The starting design is a 114-residue nanobody (VHH) modelled against a largely helical surface of its target, a HigA2-like helix-turn-helix domain-containing protein from a Thiotrichaceae bacterium. All structures and outcomes here are computed predictions, untested by experiment.

Target sequence: MTTHQTKSSGNVFADLGIEDSANFKIRAELMMAIDQWVHSSRLKQKDAAEILGIKQSRVSDLVNGKIDKFTVDFLINLLALTEQKVELKIKAA

Starting design: QVQLVETGGGLVQPGGSLRLSCTASGFISSSGIITWYRQAPGKQRELVAVIRLGVDHTNYTDSVRGRFTISRDNTKNMVYLQMNSLKPEDTAVYYCNVLGNPSWGQGTQVTVSS

Residues are numbered sequentially along each chain, not by an antibody scheme. In the binder's CDR1, F27 lies against target Q36 and H39, while S29, S30 and S31 form hydrogen bonds with target D35 or the backbone of V63. In CDR2, R52 and V55 bond to the backbone of target G65 and N64, respectively. Binder I33, T35, L47, V50 and N59 cover a hydrophobic patch formed by target V12, F13 and L16, beside which binder Y37 bonds to target D15. From CDR3, L99 reaches target F13, K25 and E29. Each trial mutates the best design so far, called the reference.

## Trial 1: N59L

Binder N59, in CDR2, rests against target L16. N59L is predicted to be unfavorable for binding and is not kept. The variant cannot be placed reliably on the target. Leucine would seem a natural partner for L16, so the original contact does not explain the loss.

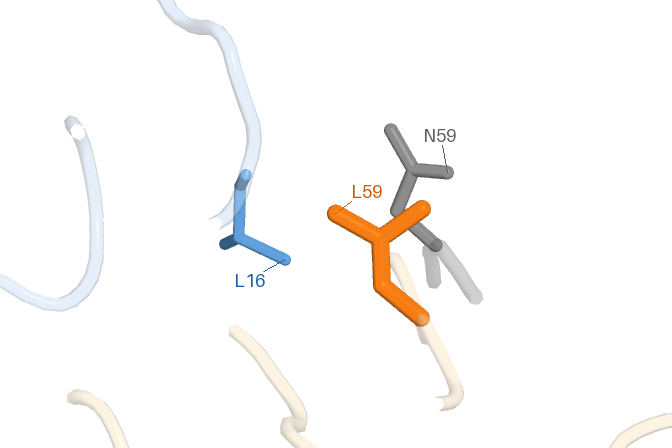
N59L beside target L16, with the old side chain gray, the new one orange and target residues blue. Each close-up shows one of several predicted models, with close polar atoms joined by dashes; a bond that most other predictions lack is treated as absent in the text.

## Trial 2: V50Y

Binder V50, in CDR2, touches target V12 and L16. Engineered into the reference, V50Y roughly preserves predicted binding, and the reference stands. Tyrosine keeps both contacts and extends to target F13 and I18. The patch apparently has room for a ring but gains little from it.

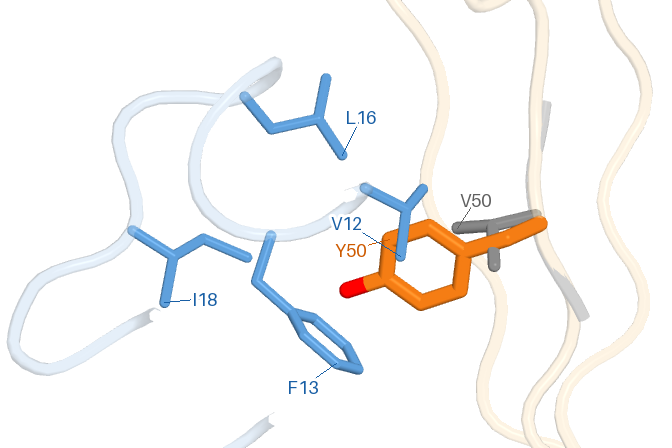
V50Y with target V12, F13, L16 and I18.

## Trial 3: G54P

Binder G54, in CDR2, only grazes target N64. The computed effect of G54P is to weaken binding, so glycine stays. No dependable bound arrangement emerges. Proline restricts the backbone and may distort the loop that presents binder R52 and V55.

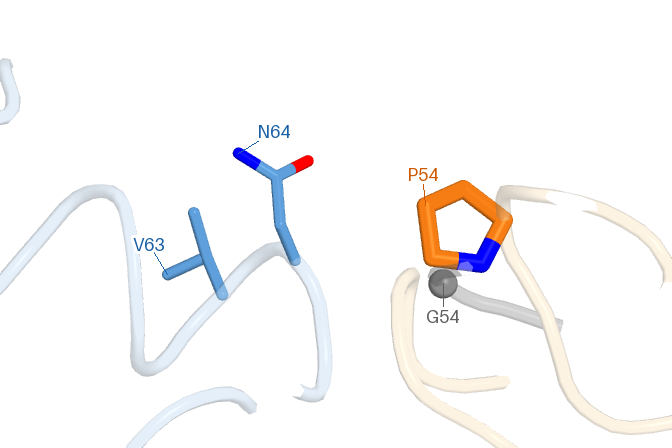
G54P near target V63 and N64.

## Trial 4: F27G and T35E

Both mutations fall in CDR1, where F27 meets target Q36 and H39, and T35 meets target V12. Set against the reference, the double variant is a weaker predicted binder and is dropped. Its placement is uncertain. Losing the ring or putting a charge beside valine could each be costly, but this trial cannot separate them.

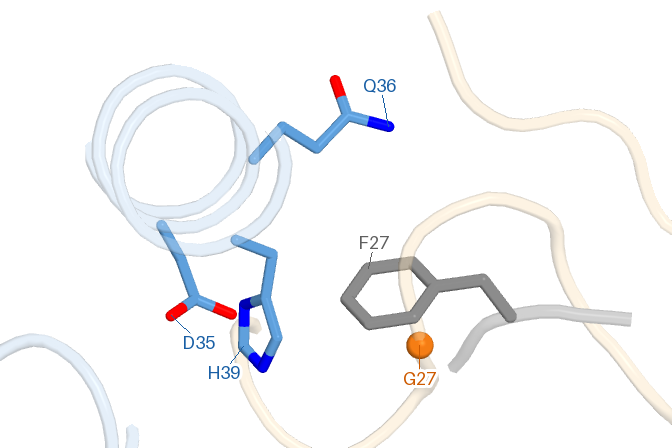
F27G with target D35, Q36 and H39.

## Trial 5: G54M

Methionine replaces the CDR2 glycine at the edge of target N64. G54M is modelled as unfavorable for binding and is discarded. The prediction yields no trustworthy contacts. A side chain here may disturb the loop's fit without offering a polar partner to N64.

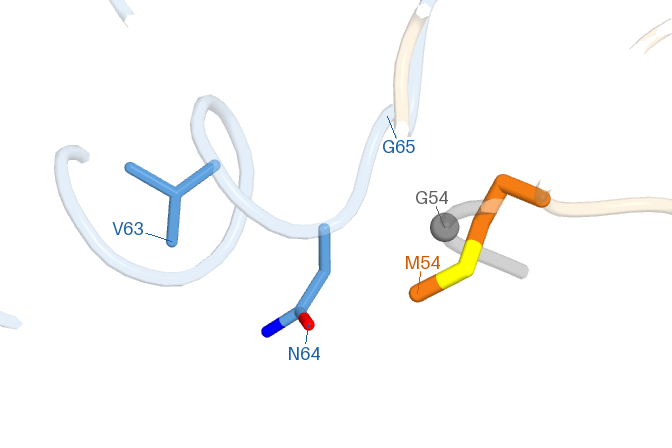
G54M near target V63, N64 and G65.

## Trial 6: S103T

Binder S103, in CDR3, has no consistent contact with the target. Introduced into the reference, S103T leaves predicted binding about the same and is not adopted. Threonine likewise makes no lasting contact. Elsewhere, binder Y37 and Q44 now touch target S8 and K7, respectively, and binder R45 forms a backbone hydrogen bond with S8, to no evident benefit.

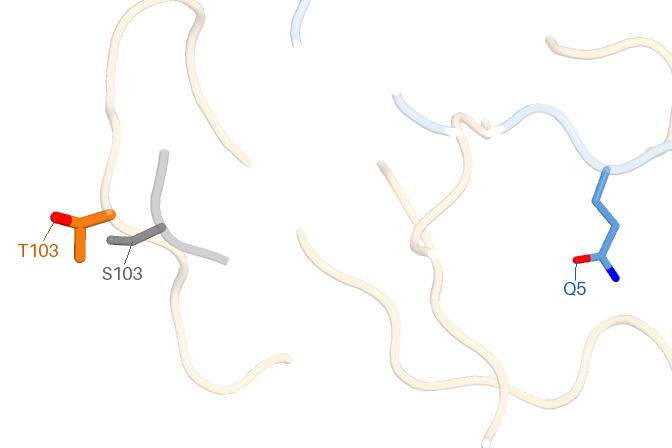
S103T with target Q5.

## Trial 7: G54L

This mutation puts a branched hydrophobic residue where binder G54 brushes target N64. What G54L does to predicted binding is weaken it, and the reference is unchanged. The variant finds no convincing position. Like methionine, leucine may add bulk that this polar edge does not repay.

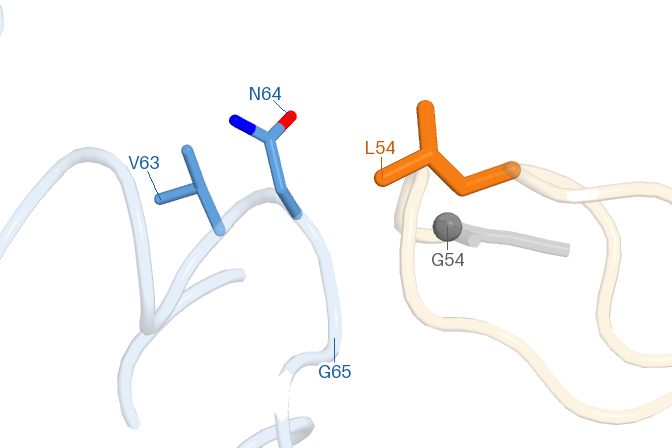
G54L near target V63, N64 and G65.

## Trial 8: S31R

Binder S31, in CDR1, shares a backbone hydrogen bond with target V63. Compared with the reference, the S31R variant is predicted to be a far weaker binder and is rejected. Its binding geometry is unresolved. Arginine is probably too long for the space against the target backbone, where its charge may also be hard to accommodate.

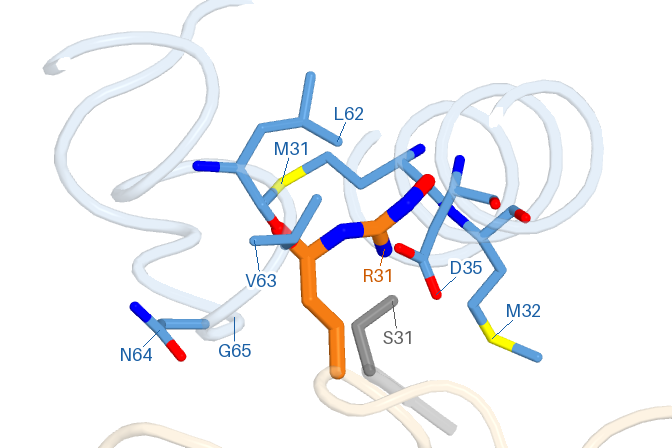
S31R among target M31, M32, D35, L62 and V63.

## Trial 9: S29D and N59D

Binder S29 lies against target M32 and hydrogen-bonds to D35, while binder N59 touches target L16. Together, S29D and N59D are computed to be unfavorable for binding, and neither is kept. No reliable complex results. Repulsion from D35 and a charge beside hydrophobic L16 are both plausible causes.

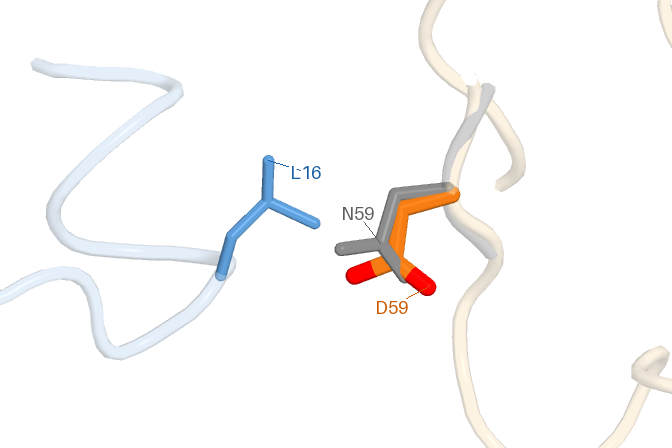
N59D beside target L16, with the variant laid onto the reference pose.

## Trial 10: F27S and V55Q

Binder F27 leans on target Q36 and H39, and binder V55 pairs its backbone with that of target N64. Built into the reference, F27S and V55Q greatly loosen predicted binding and are abandoned. The variant's orientation is in doubt. Loss of the ring is again a suspect, although glutamine could also unsettle CDR2.

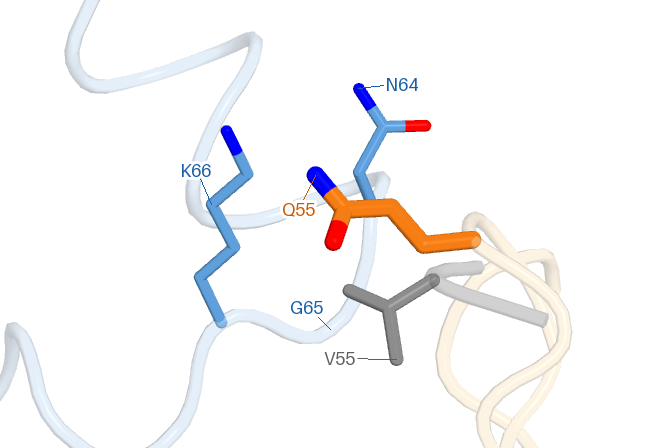
V55Q near target N64, G65 and K66, with the variant laid onto the reference pose.

## Trial 11: G54R

Arginine replaces binder G54, which scarcely reaches target N64. The expected effect of G54R is to leave binding about as it is, so the reference stays. Arginine settles against N64 and the binder shifts. Binder S30 and S31 lose their backbone hydrogen bonds to target D35 and V63, and binder I33 trades target F13 for I18. Binder F27 gains contact with target D35, and L47 with target F13. A long polar side chain seems able to offset the disturbance of replacing glycine, as the nonpolar ones do not.

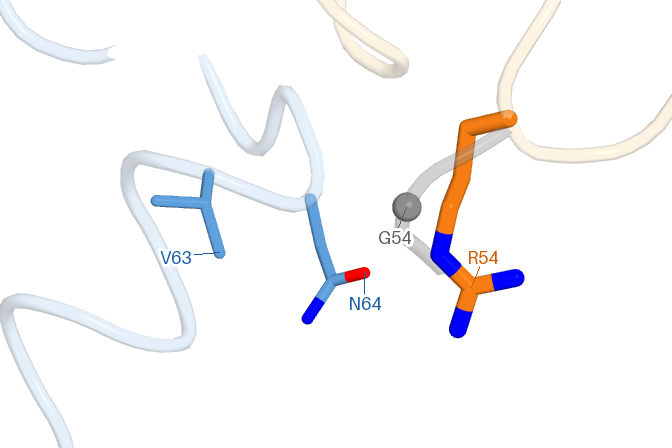
G54R near target V63 and N64.

## Trial 12: L99R

Binder L99, in CDR3, sits among target F13, K25 and E29. Relative to the reference, the L99R variant is a much weaker binder in the prediction and is set aside. Its contacts cannot be assigned with confidence. Although arginine might pair with E29, it probably spoils the nonpolar fit against F13 and brings like charge toward K25.

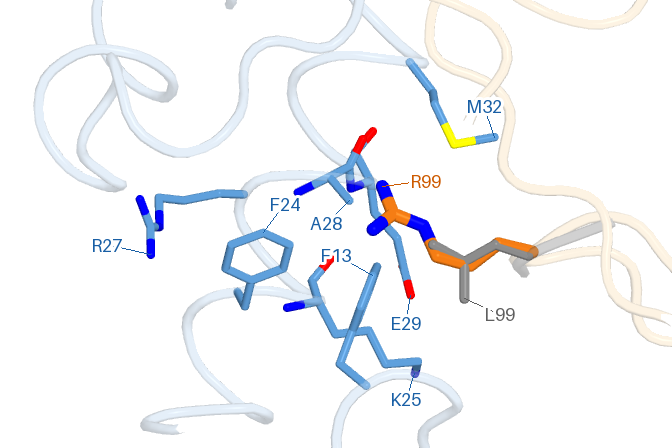
L99R among target F13, K25, E29 and M32, with the variant laid onto the reference pose.

## Trial 13: S31N

Asparagine replaces binder S31, whose backbone bonds to that of target V63. S31N is predicted to be highly favorable for binding, and the variant becomes the reference. N31 hydrogen-bonds to the backbone of target M31 and L62 and nestles against M32, D35 and V63. The hydrogen bonds from binder S29 to target D35 and from binder Y37 to target D15 are lost. The compact amide appears to outweigh these losses by bridging two target helices, in a space that serine underfills and arginine would crowd.

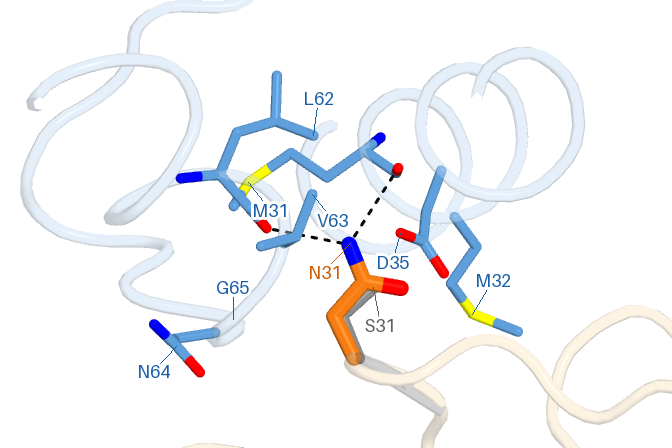
S31N among target M31, M32, D35, L62 and V63.

## Trial 14: F27L

Binder F27 still rests on target Q36 and H39. Engineered into the new reference, F27L sharply loosens modelled binding, so phenylalanine is retained. The complex is no longer well defined. This mutation isolates position 27 and suggests that hydrophobicity alone is insufficient, with the ring's reach or flat face likely to matter.

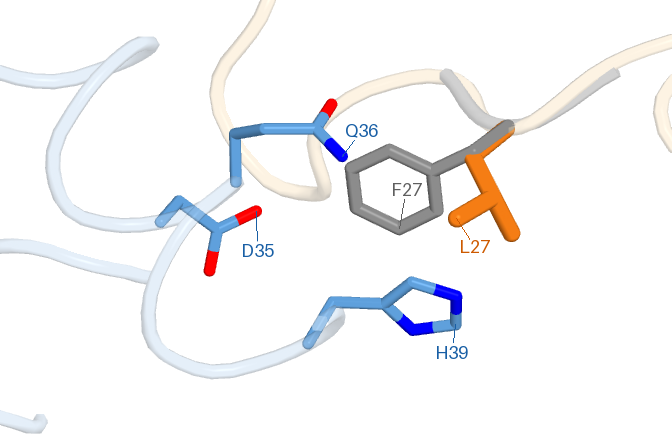
F27L with target D35, Q36 and H39, with the variant laid onto the reference pose.

## Trial 15: G54L

Leucine again replaces the glycine that skims target N64, now with binder N31 present. G54L is computed to weaken binding severely and is not carried forward. Once more there is no credible placement. The improved CDR1 apparently cannot compensate for nonpolar bulk at this point in CDR2.

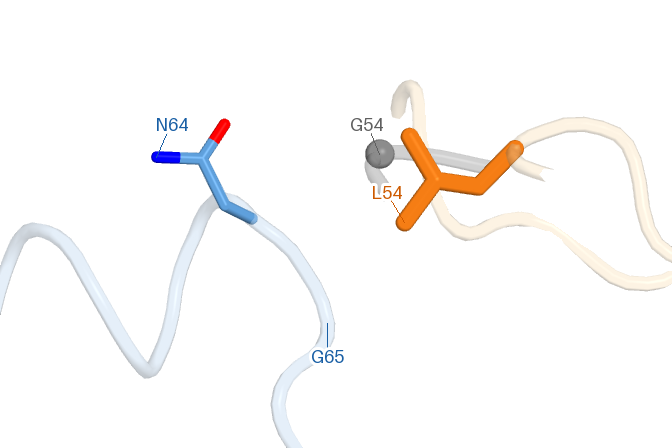
G54L near target N64 and G65.

## Trial 16: S30D and T35F

In CDR1, S30 hydrogen-bonds to target D35 and the backbone of V63, while T35 touches target V12. Set against the reference, the variant with S30D and T35F is a stronger predicted binder and replaces it. D30 keeps the backbone bond to D35, gives up serine's other hydrogen bonds, and lies against D35 and H39, bonding to the histidine. F35 stays on V12, binder Y37 regains its bond to target D15, and binder L99 picks up contact with target F13. The H39 bond or fuller coverage of V12 may outweigh the like charges of D30 and D35, but neither mutation can be credited alone.

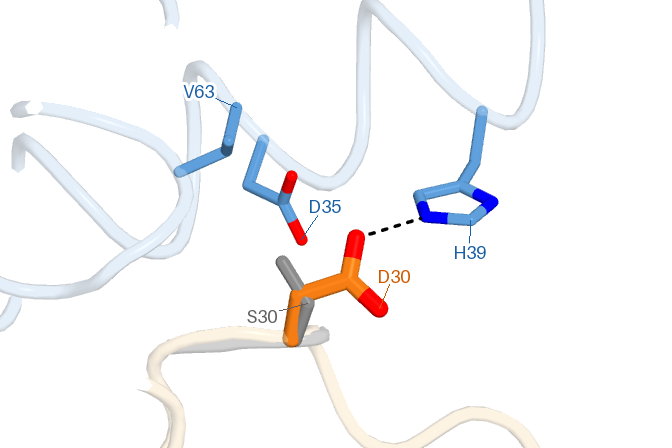
S30D with target D35, H39 and V63.

## The resulting interface

The best design overall carries S30D, S31N and T35F. It is predicted to bind far better than the starting design, and its interface is modelled with confidence.

Final design: QVQLVETGGGLVQPGGSLRLSCTASGFISDNGIIFWYRQAPGKQRELVAVIRLGVDHTNYTDSVRGRFTISRDNTKNMVYLQMNSLKPEDTAVYYCNVLGNPSWGQGTQVTVSS

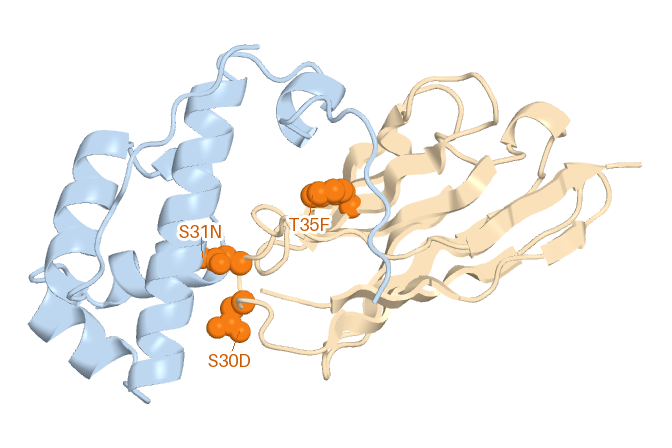
The whole final complex, with the target pale blue, the binder pale orange and the side chains changed by S30D, S31N and T35F as orange spheres.

The predictions favor a binder anchored through CDR1, with an aromatic ring at position 27 against target Q36 and H39 and a compact amide at 31 bonding to the backbone of target M31 and L62. Aspartate at 30 and phenylalanine at 35 are supported only as a pair. Nonpolar binder residues at 33, 35, 47, 50 and 99 cover target V12, F13 and L16, flanked by hydrogen bonds from binder Y37, R52 and V55. Glycine at 54 and asparagine at 59 are not bettered by any replacement tried.

The predictions disfavor arginine at binder positions 31 and 99, removal of the ring at 27, proline or bulky nonpolar residues at 54, and leucine at 59. Acidic residues at 29, 35 and 59 are suspect, though seen only in double variants. Extra contacts alone, as with tyrosine at 50, need not improve predicted binding.